# Antibody Fv designs against undecaprenyl-diphosphate synthase

The target was ditrans,polycis-undecaprenyl-diphosphate synthase ((2E,6E)-farnesyl-diphosphate specific) from Pseudomonadota.

Target sequence: MDGNGRWAKRQGKIRAFGHKAGAKSVRRAVSFAANNGIEALTLYAFSSENWNRPAQEVSALMELFVWALDSEVKSLHRHNVRLRIIGDTTRFNARLQERIRKAEALTANNTGLTLNIAANYGGRWDITQGVRLLAKQVQDGTLLPEQITEDMLSQQVCMHELAPVDLVIRTGGEHRISNFLIWQIAYAELYFTDVLLARFC

Starting Fv (heavy chain H: and light chain L:, each numbered sequentially): VH: EVQLQQPGPVLVKPGPSVKISCKASGFTLTDYNMHWVKQSHGKSLEWIGLVNPDGDSIYYNQQFKGKATLTVDTSSSTAYMDLNSLTSEDSAVYYCTRNADLTDYLDVWGTGTTVTVSS VL: QIVLTQSPALMAASPGEKVTITCSVSSSSIDDYLHWYQQKSETSPKPWIYGTSNLASGVPVRFSGSGSGTSYSLTISSMEAEDAATYYCQQVGPPTYTFGGGTKLEIK

Predicted starting complex, target first:
């Protein structure tokens, strides 16, 4: 609790980014954030690099994700949590994509904590897809290349509708971003701790 | 207040099926996943499966696939478990139960239904 | 699927004794979160300890839970007659919910 306790004192406006821990630790972190007025929490479920695993392992990850959504979404909704899945979901099977859409739709109008789950997400991918969206506008004639600004790209990356990221917490002794949020953390404070997220709660 | 009500003991013959109800009161059934648990006399608890009332998501313990069928009637706030092809090994107390919020523990348990399969 | 092994299966304690009941999870444990239920004869199980260490509503403070990884325990700091019951641990190895075999605790 020692390392994590300092970030909790930022007046309930902290947007924390935690590294993946055990599932119970994630539930505790969500409950704490929701009860303390934290506006948004982004959690890392699995990276885009997981697609390098054998197809059987990737399929098992997708089924575990479906199970997690089926098990948790109603509880999150009752706690006024707005759930968002960020990442390249176009590679997911149809069943998982449908469960994601259903979960996001159910929770869309909630006004408490925004919980972002990064699934098949990479920060370099996020920037690249933002660039492609702007390039499409140039191709369509609605935007000239010289009109492109940093703010326009900021409006294309995941979580652009949320306030800027204030704080990134990396647990488990890691001192690297590891291709997670890149554009969104340009002005964020970075906090690295050896304490696992599970002990935060 | 918050309750899961099940029928009292039933005595059935081997072969046919039995359907056990679980009536929810004091909470909205469609907000929770509903579980079923078997307890044979003098033995531990065995998880049978769960159903999400809003979707087609039903998860069974492998040992009970084909033995149990889980359904929900949202209009009557009632979950059901159908046990088919009854044998004496199906004699047990059967509980329905629900998940607690934001966790995987089971916070509300039904009154239990004793099924006795005469042989 | 995970396996939960409770020890001992049966024990007795005198009033005032400290009681410790253990639950071991197979090496395939997915998380650090384990639950306990109390069951008295002829009644439904009751939630007792959730999330390893949190007491359910109405549970006396003489009860505590601890553990991590594959080893968990339920402790009664001072046994009382009303604590005589069977205690079950439970964890999820998705999608399966798994219970331990139970520990029957009797009063001497």

All structures and effects on binding described here were computed, not measured.

## 1. H:Y32L, H:S57D and L:P94A

The candidate carrying H:Y32L, H:S57D and L:P94A ranked worse than the starting design. Originally, H:Tyr32 lay against the target's Arg78, H:Ser57 hydrogen-bonded to its Asp70 and Arg99, and L:Pro94 rested on its Leu64 and Trp67. The candidate could not be placed reliably. A carboxylate beside Asp70 may have been repelled, but the other substitutions also trimmed packing groups.

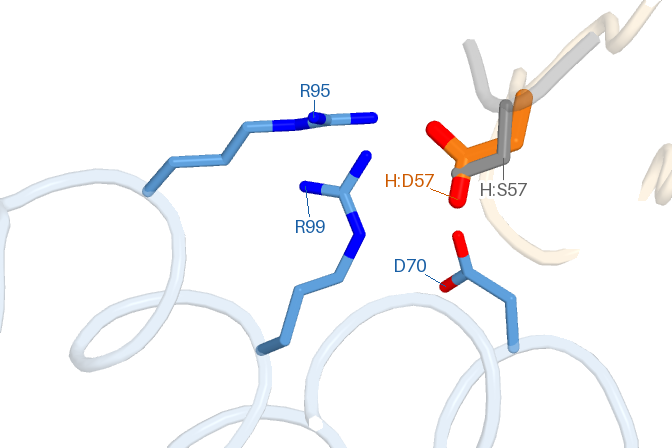
H:S57D laid onto the earlier pose near target Asp70, Arg95 and Arg99, with the old side chain gray, the new one orange and target residues blue. The close-ups each come from a single predicted structure, whose polar contacts are dashed; only those that persist from model to model count as bonds in the text.

## 2. L:P95R

L:P95R was predicted to be tolerated, without a gain, and was not kept. In CDR-L3, the proline had touched target Trp67, whereas the arginine reached Leu64 as well, presumably through its aliphatic stem. H:Leu50 and L:Tyr97 gained contact with Trp67 while L:Val92 and L:Pro94 lost it, suggesting that packing was merely redistributed.

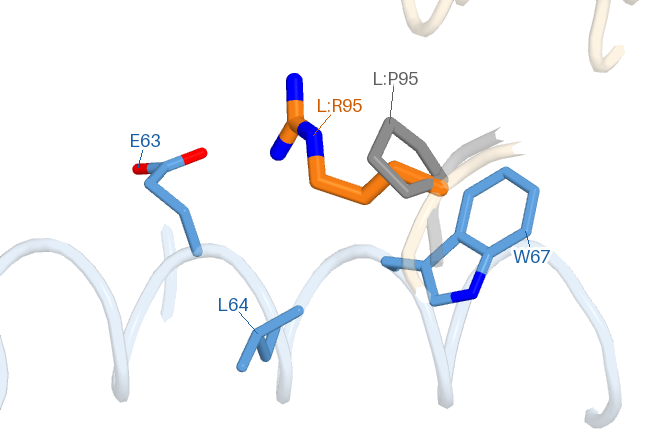
L:P95R with target Glu63, Leu64 and Trp67.

## 3. H:D56Y, H:N99W and L:T52D

Together, H:D56Y, H:N99W and L:T52D were predicted to strengthen binding. None of the replaced residues had made a steady contact. Now L:Asp52 in CDR-L2 formed a salt bridge with target Lys24, the backbone of H:Tyr56 hydrogen-bonded to Arg99, and H:Trp99 grazed Ser71 and Arg78.

The pose also shifted. H:Asp101 lost its salt bridge to Arg78 and took over from H:Leu102 in hydrogen-bonding to Ser75, H:Asn52 gained a hydrogen bond to Lys74, and H:Asp104 came near the like-charged Glu72. Pairing an acid with Lys24 plausibly helped, although no substitution was isolated. All three were carried forward.

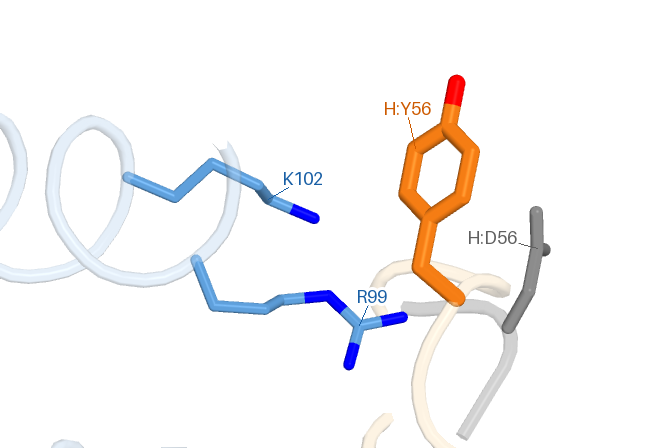
H:D56Y with target Arg99 and Lys102.

## 4. H:N33G, L:D52T and L:P95G

Combining H:N33G, L:D52T and L:P95G ranked far worse than the best design so far. H:Asn33 had hydrogen-bonded to the target backbone at Asp70 and Ser71, L:Asp52 had paired with Lys24, and L:Pro95 had met Trp67 through packing and a backbone hydrogen bond. No dependable pose emerged. Lost polar partners and loops loosened by glycine could each have contributed.

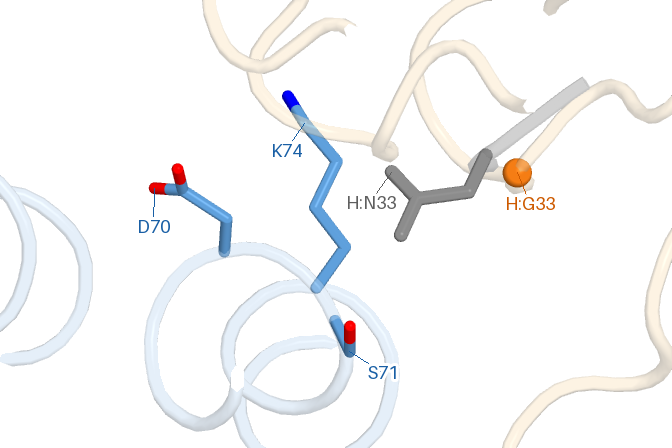
H:N33G laid onto the earlier pose beside target Asp70, Ser71 and Lys74.

## 5. H:D54N, H:S57T and L:P95G

H:D54N, H:S57T and L:P95G were predicted to destabilize the complex severely. In CDR-H2, H:Asp54 had lacked a steady partner, while H:Ser57 had hydrogen-bonded to target Asp70. The new binding mode was uncertain. Since threonine retains a hydroxyl, suspicion fell more on glycine, which removed the proline ring from Trp67, though it was never tested alone.

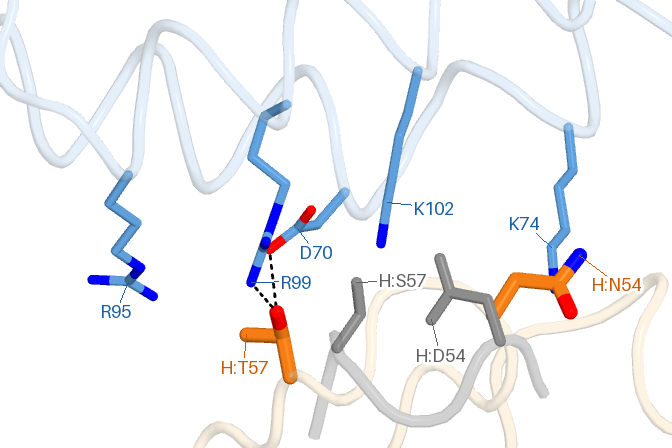
H:S57T and H:D54N with target Asp70, Lys74, Arg95, Arg99 and Lys102.

## 6. H:S57R, H:A100S and H:D101L

A much worse ranking followed H:S57R, H:A100S and H:D101L. Beforehand, H:Ser57 had sat against target Asp70, while in CDR-H3 H:Ala100 had brushed Arg78 and the H:Asp101 backbone had hydrogen-bonded to Ser75. The candidate's placement was unresolved. Arginine could complement Asp70, but its bulk and the nearby Arg99 and Lys102 may have opposed this. The CDR-H3 substitutions remained possible causes too.

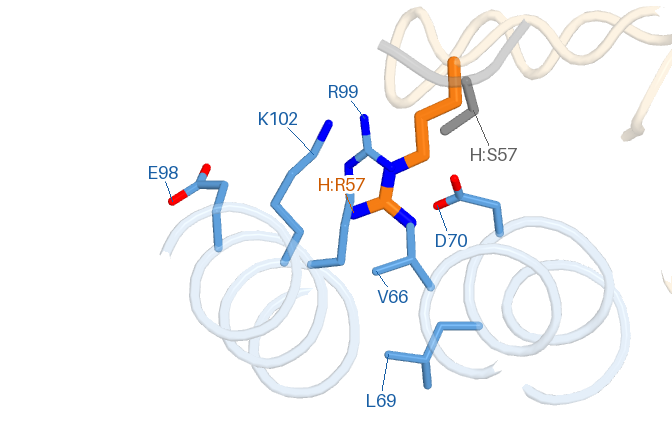
H:S57R laid onto the earlier pose among target Val66, Leu69, Asp70, Glu98, Arg99 and Lys102.

## 7. H:D104E, L:Y33L and L:P95L

The set H:D104E, L:Y33L and L:P95L was predicted to be highly damaging. H:Asp104 had formed a salt bridge with target Arg27, L:Tyr33 had lain along Lys24 and Arg27 and hydrogen-bonded to Arg28, and L:Pro95 had contacted Trp67. No trustworthy pose was obtained. Leucine lacks tyrosine's flat ring and hydroxyl, and a longer acid might have worsened repulsion from Glu72, but these effects could not be separated.

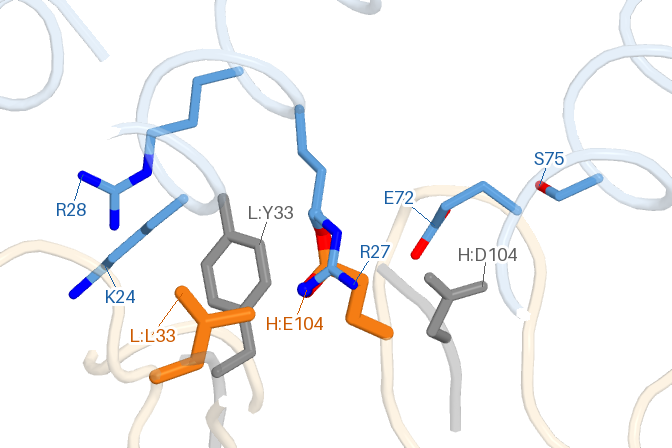
H:D104E and L:Y33L with target Lys24, Arg27, Arg28, Glu72 and Ser75.

## 8. H:D31G, H:D54L and H:L102I

With H:D31G, H:D54L and H:L102I, predicted binding weakened sharply. The H:Asp31 backbone had hydrogen-bonded to target Arg78, H:Leu102 had nestled against Ser31 and His79, and H:Asp54 had made no lasting contact. New contacts could not be assigned with confidence. Glycine may have loosened CDR-H1, or the β-branched isoleucine may have fitted poorly.

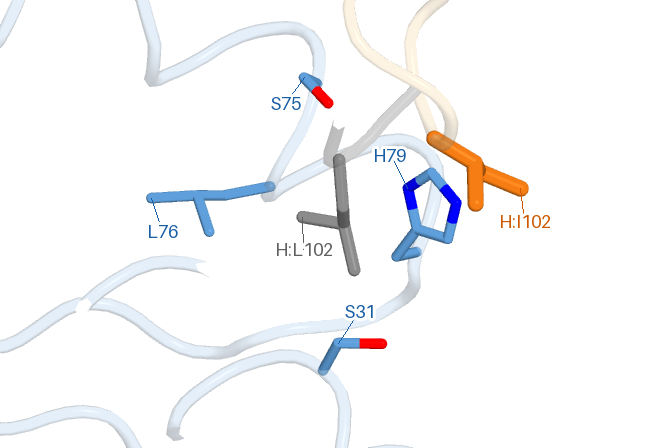
H:L102I laid onto the earlier pose near target Ser31, Ser75, Leu76 and His79.

## 9. H:Y32R

H:Y32R alone ranked far worse than the best design so far. The CDR-H1 tyrosine had rested on target Arg78, and the arginine variant lacked a credible pose. Replacing an aromatic partner with a positive charge near Arg78 and Lys74 probably both removed packing and introduced repulsion.

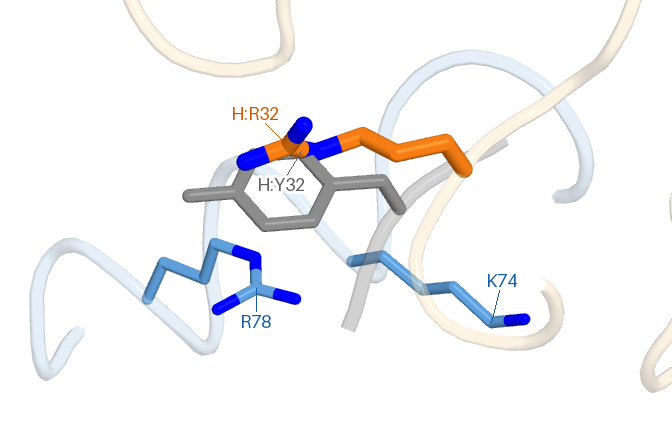
H:Y32R with target Lys74 and Arg78.

## 10. L:I30W

The single substitution L:I30W was predicted to stabilize the complex. In CDR-L1, isoleucine had offered only a main-chain hydrogen bond to target Ala23. Tryptophan preserved it and added packing against Ala23, Leu64 and Trp67, suggesting that the large indole covered a hydrophobic patch beyond isoleucine's reach. L:Pro94 also regained contact with Leu64, while H:Asn52 lost its hydrogen bond to Lys74. This candidate became the best design so far.

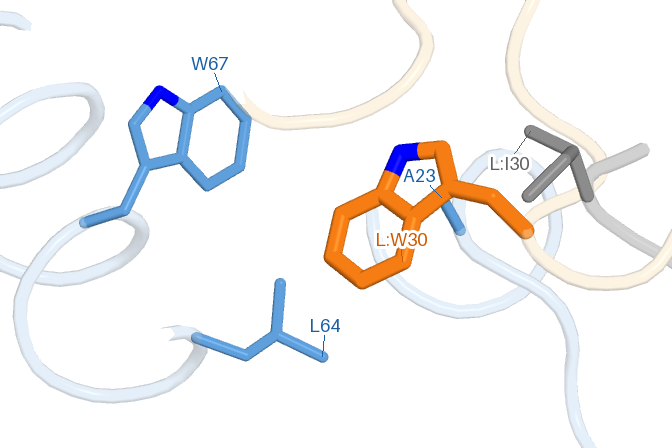
L:I30W with target Ala23, Leu64 and Trp67.

## 11. H:S57T, H:D104S and L:D31N

H:S57T, H:D104S and L:D31N left the ranking essentially unchanged, and the candidate was set aside. H:Thr57 touched target Asp70 as serine had, and L:Asn31 preserved the main-chain hydrogen bonds to Ala23 and Lys24. H:Ser104 replaced the salt bridge to Arg27 with a hydrogen bond and removed the like charge near Glu72. That loss and relief may have roughly cancelled.

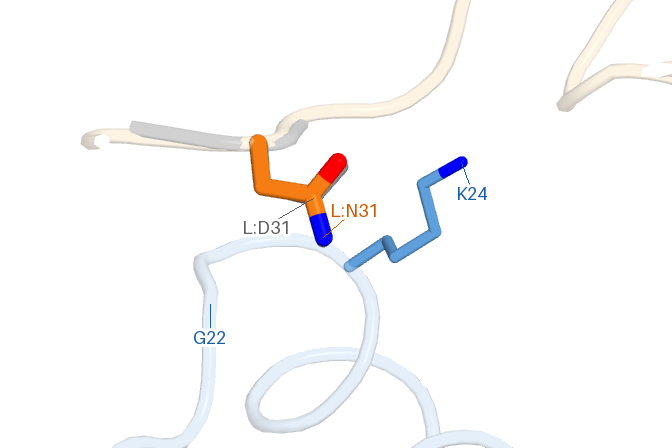
L:D31N with target Gly22 and Lys24.

## 12. H:N33T, H:D104E and L:D32T

Introducing H:N33T, H:D104E and L:D32T was predicted to weaken binding greatly. H:Asn33 had only skimmed target Asp70, Ser71 and Lys74, but H:Asp104 and L:Asp32 had each formed a salt bridge with Arg27, the latter also touching Ala23. The resulting pose was unreliable. Removing one acid and lengthening the other may have disrupted charge pairing at Arg27.

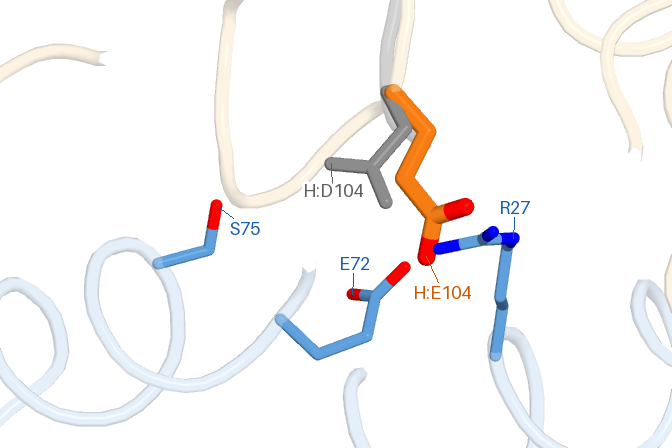
H:D104E laid onto the earlier pose near target Arg27, Glu72 and Ser75.

## 13. H:P53D, H:D104S and L:D31N

The combination of H:P53D, H:D104S and L:D31N was predicted to be advantageous. H:Pro53 in CDR-H2 had made no steady contact, whereas aspartate formed a salt bridge with target Lys74, against which H:Asn52 now packed. H:Ser104 again hydrogen-bonded to Arg27 in place of the salt bridge, and L:Asn31 kept its main-chain bonds while adding contact with Gly22.

Because H:D104S and L:D31N had brought no gain in candidate 11, the new salt bridge was the likeliest explanation, although that candidate also carried H:S57T. All three substitutions were retained.

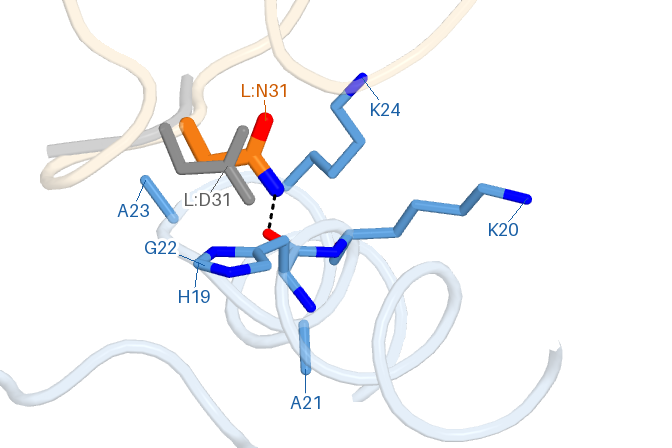
L:D31N with target His19, Lys20, Ala21, Gly22, Ala23 and Lys24.

## 14. H:D53E

On its own, H:D53E ranked far worse than the best design so far. Glutamate maintained the salt bridge to target Lys74, and the only contact lost was the packing of H:Asp31 on Arg78. The extra methylene may have strained the local geometry, but the contacts did not explain so large a decline.

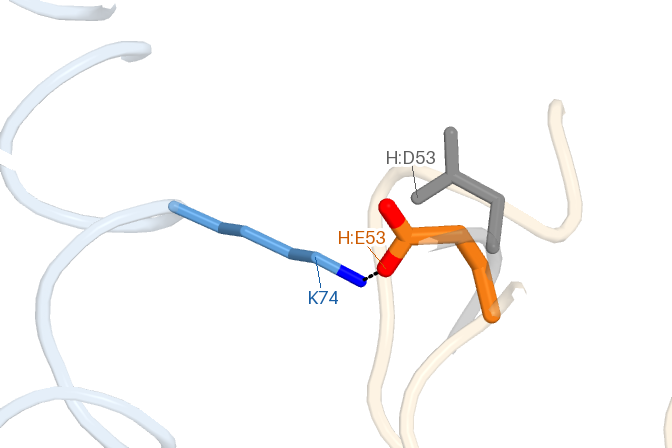
H:D53E with target Lys74.

## The best design

Candidate 13 was the best overall, ranking far better than the start with a confidently modelled interface. It carried H:P53D, H:D56Y, H:N99W, H:D104S, L:I30W, L:D31N and L:T52D.

Final sequence: VH: EVQLQQPGPVLVKPGPSVKISCKASGFTLTDYNMHWVKQSHGKSLEWIGLVNDDGYSIYYNQQFKGKATLTVDTSSSTAYMDLNSLTSEDSAVYYCTRWADLTSYLDVWGTGTTVTVSS VL: QIVLTQSPALMAASPGEKVTITCSVSSSSWNDYLHWYQQKSETSPKPWIYGDSNLASGVPVRFSGSGSGTSYSLTISSMEAEDAATYYCQQVGPPTYTFGGGTKLEIK

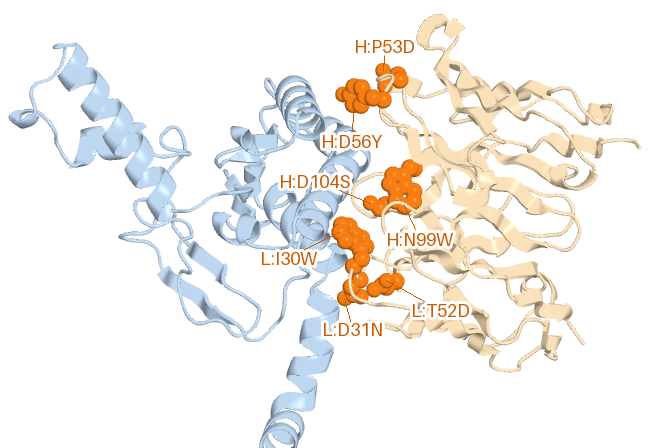
The whole final complex, with the target pale blue, the binder pale orange and side chains that differ from the start shown as orange spheres.

## What the predictions favored

The predictions favored hydrophobic cover for the target's Leu64 and Trp67, supplied by L:Trp30 together with L:Val92, L:Pro94, L:Pro95, L:Tyr97 and H:Tyr59. Tryptophan at L:30 was the only improvement shown in isolation.

Around this patch, the target's basic residues were best met by short acids and aromatic rings. H:Asp53 paired with Lys74, L:Asp52 with Lys24 and L:Asp32 with Arg27. H:Tyr32 lay on Arg78, H:Tyr56 on Arg99 and Lys102, and L:Tyr33 on Lys24, Arg27 and Arg28. Neutral polar groups suited the acidic spots: H:Asn33, H:Ser57 and H:Tyr59 hydrogen-bonded to Asp70, and serine sufficed at H:104, where aspartate had approached Glu72. Main-chain bonds from L:30 and L:31 held Ala23 and Lys24, and H:Leu102 covered His79.

The clearest things to avoid were arginine at H:32 and glutamate at H:53, the latter showing that the same charge at a different length can fare much worse. Charged residues at H:57, glutamate at H:104 and glycine or leucine at L:95 appeared only in poorly ranked combinations, so the evidence against them was weaker.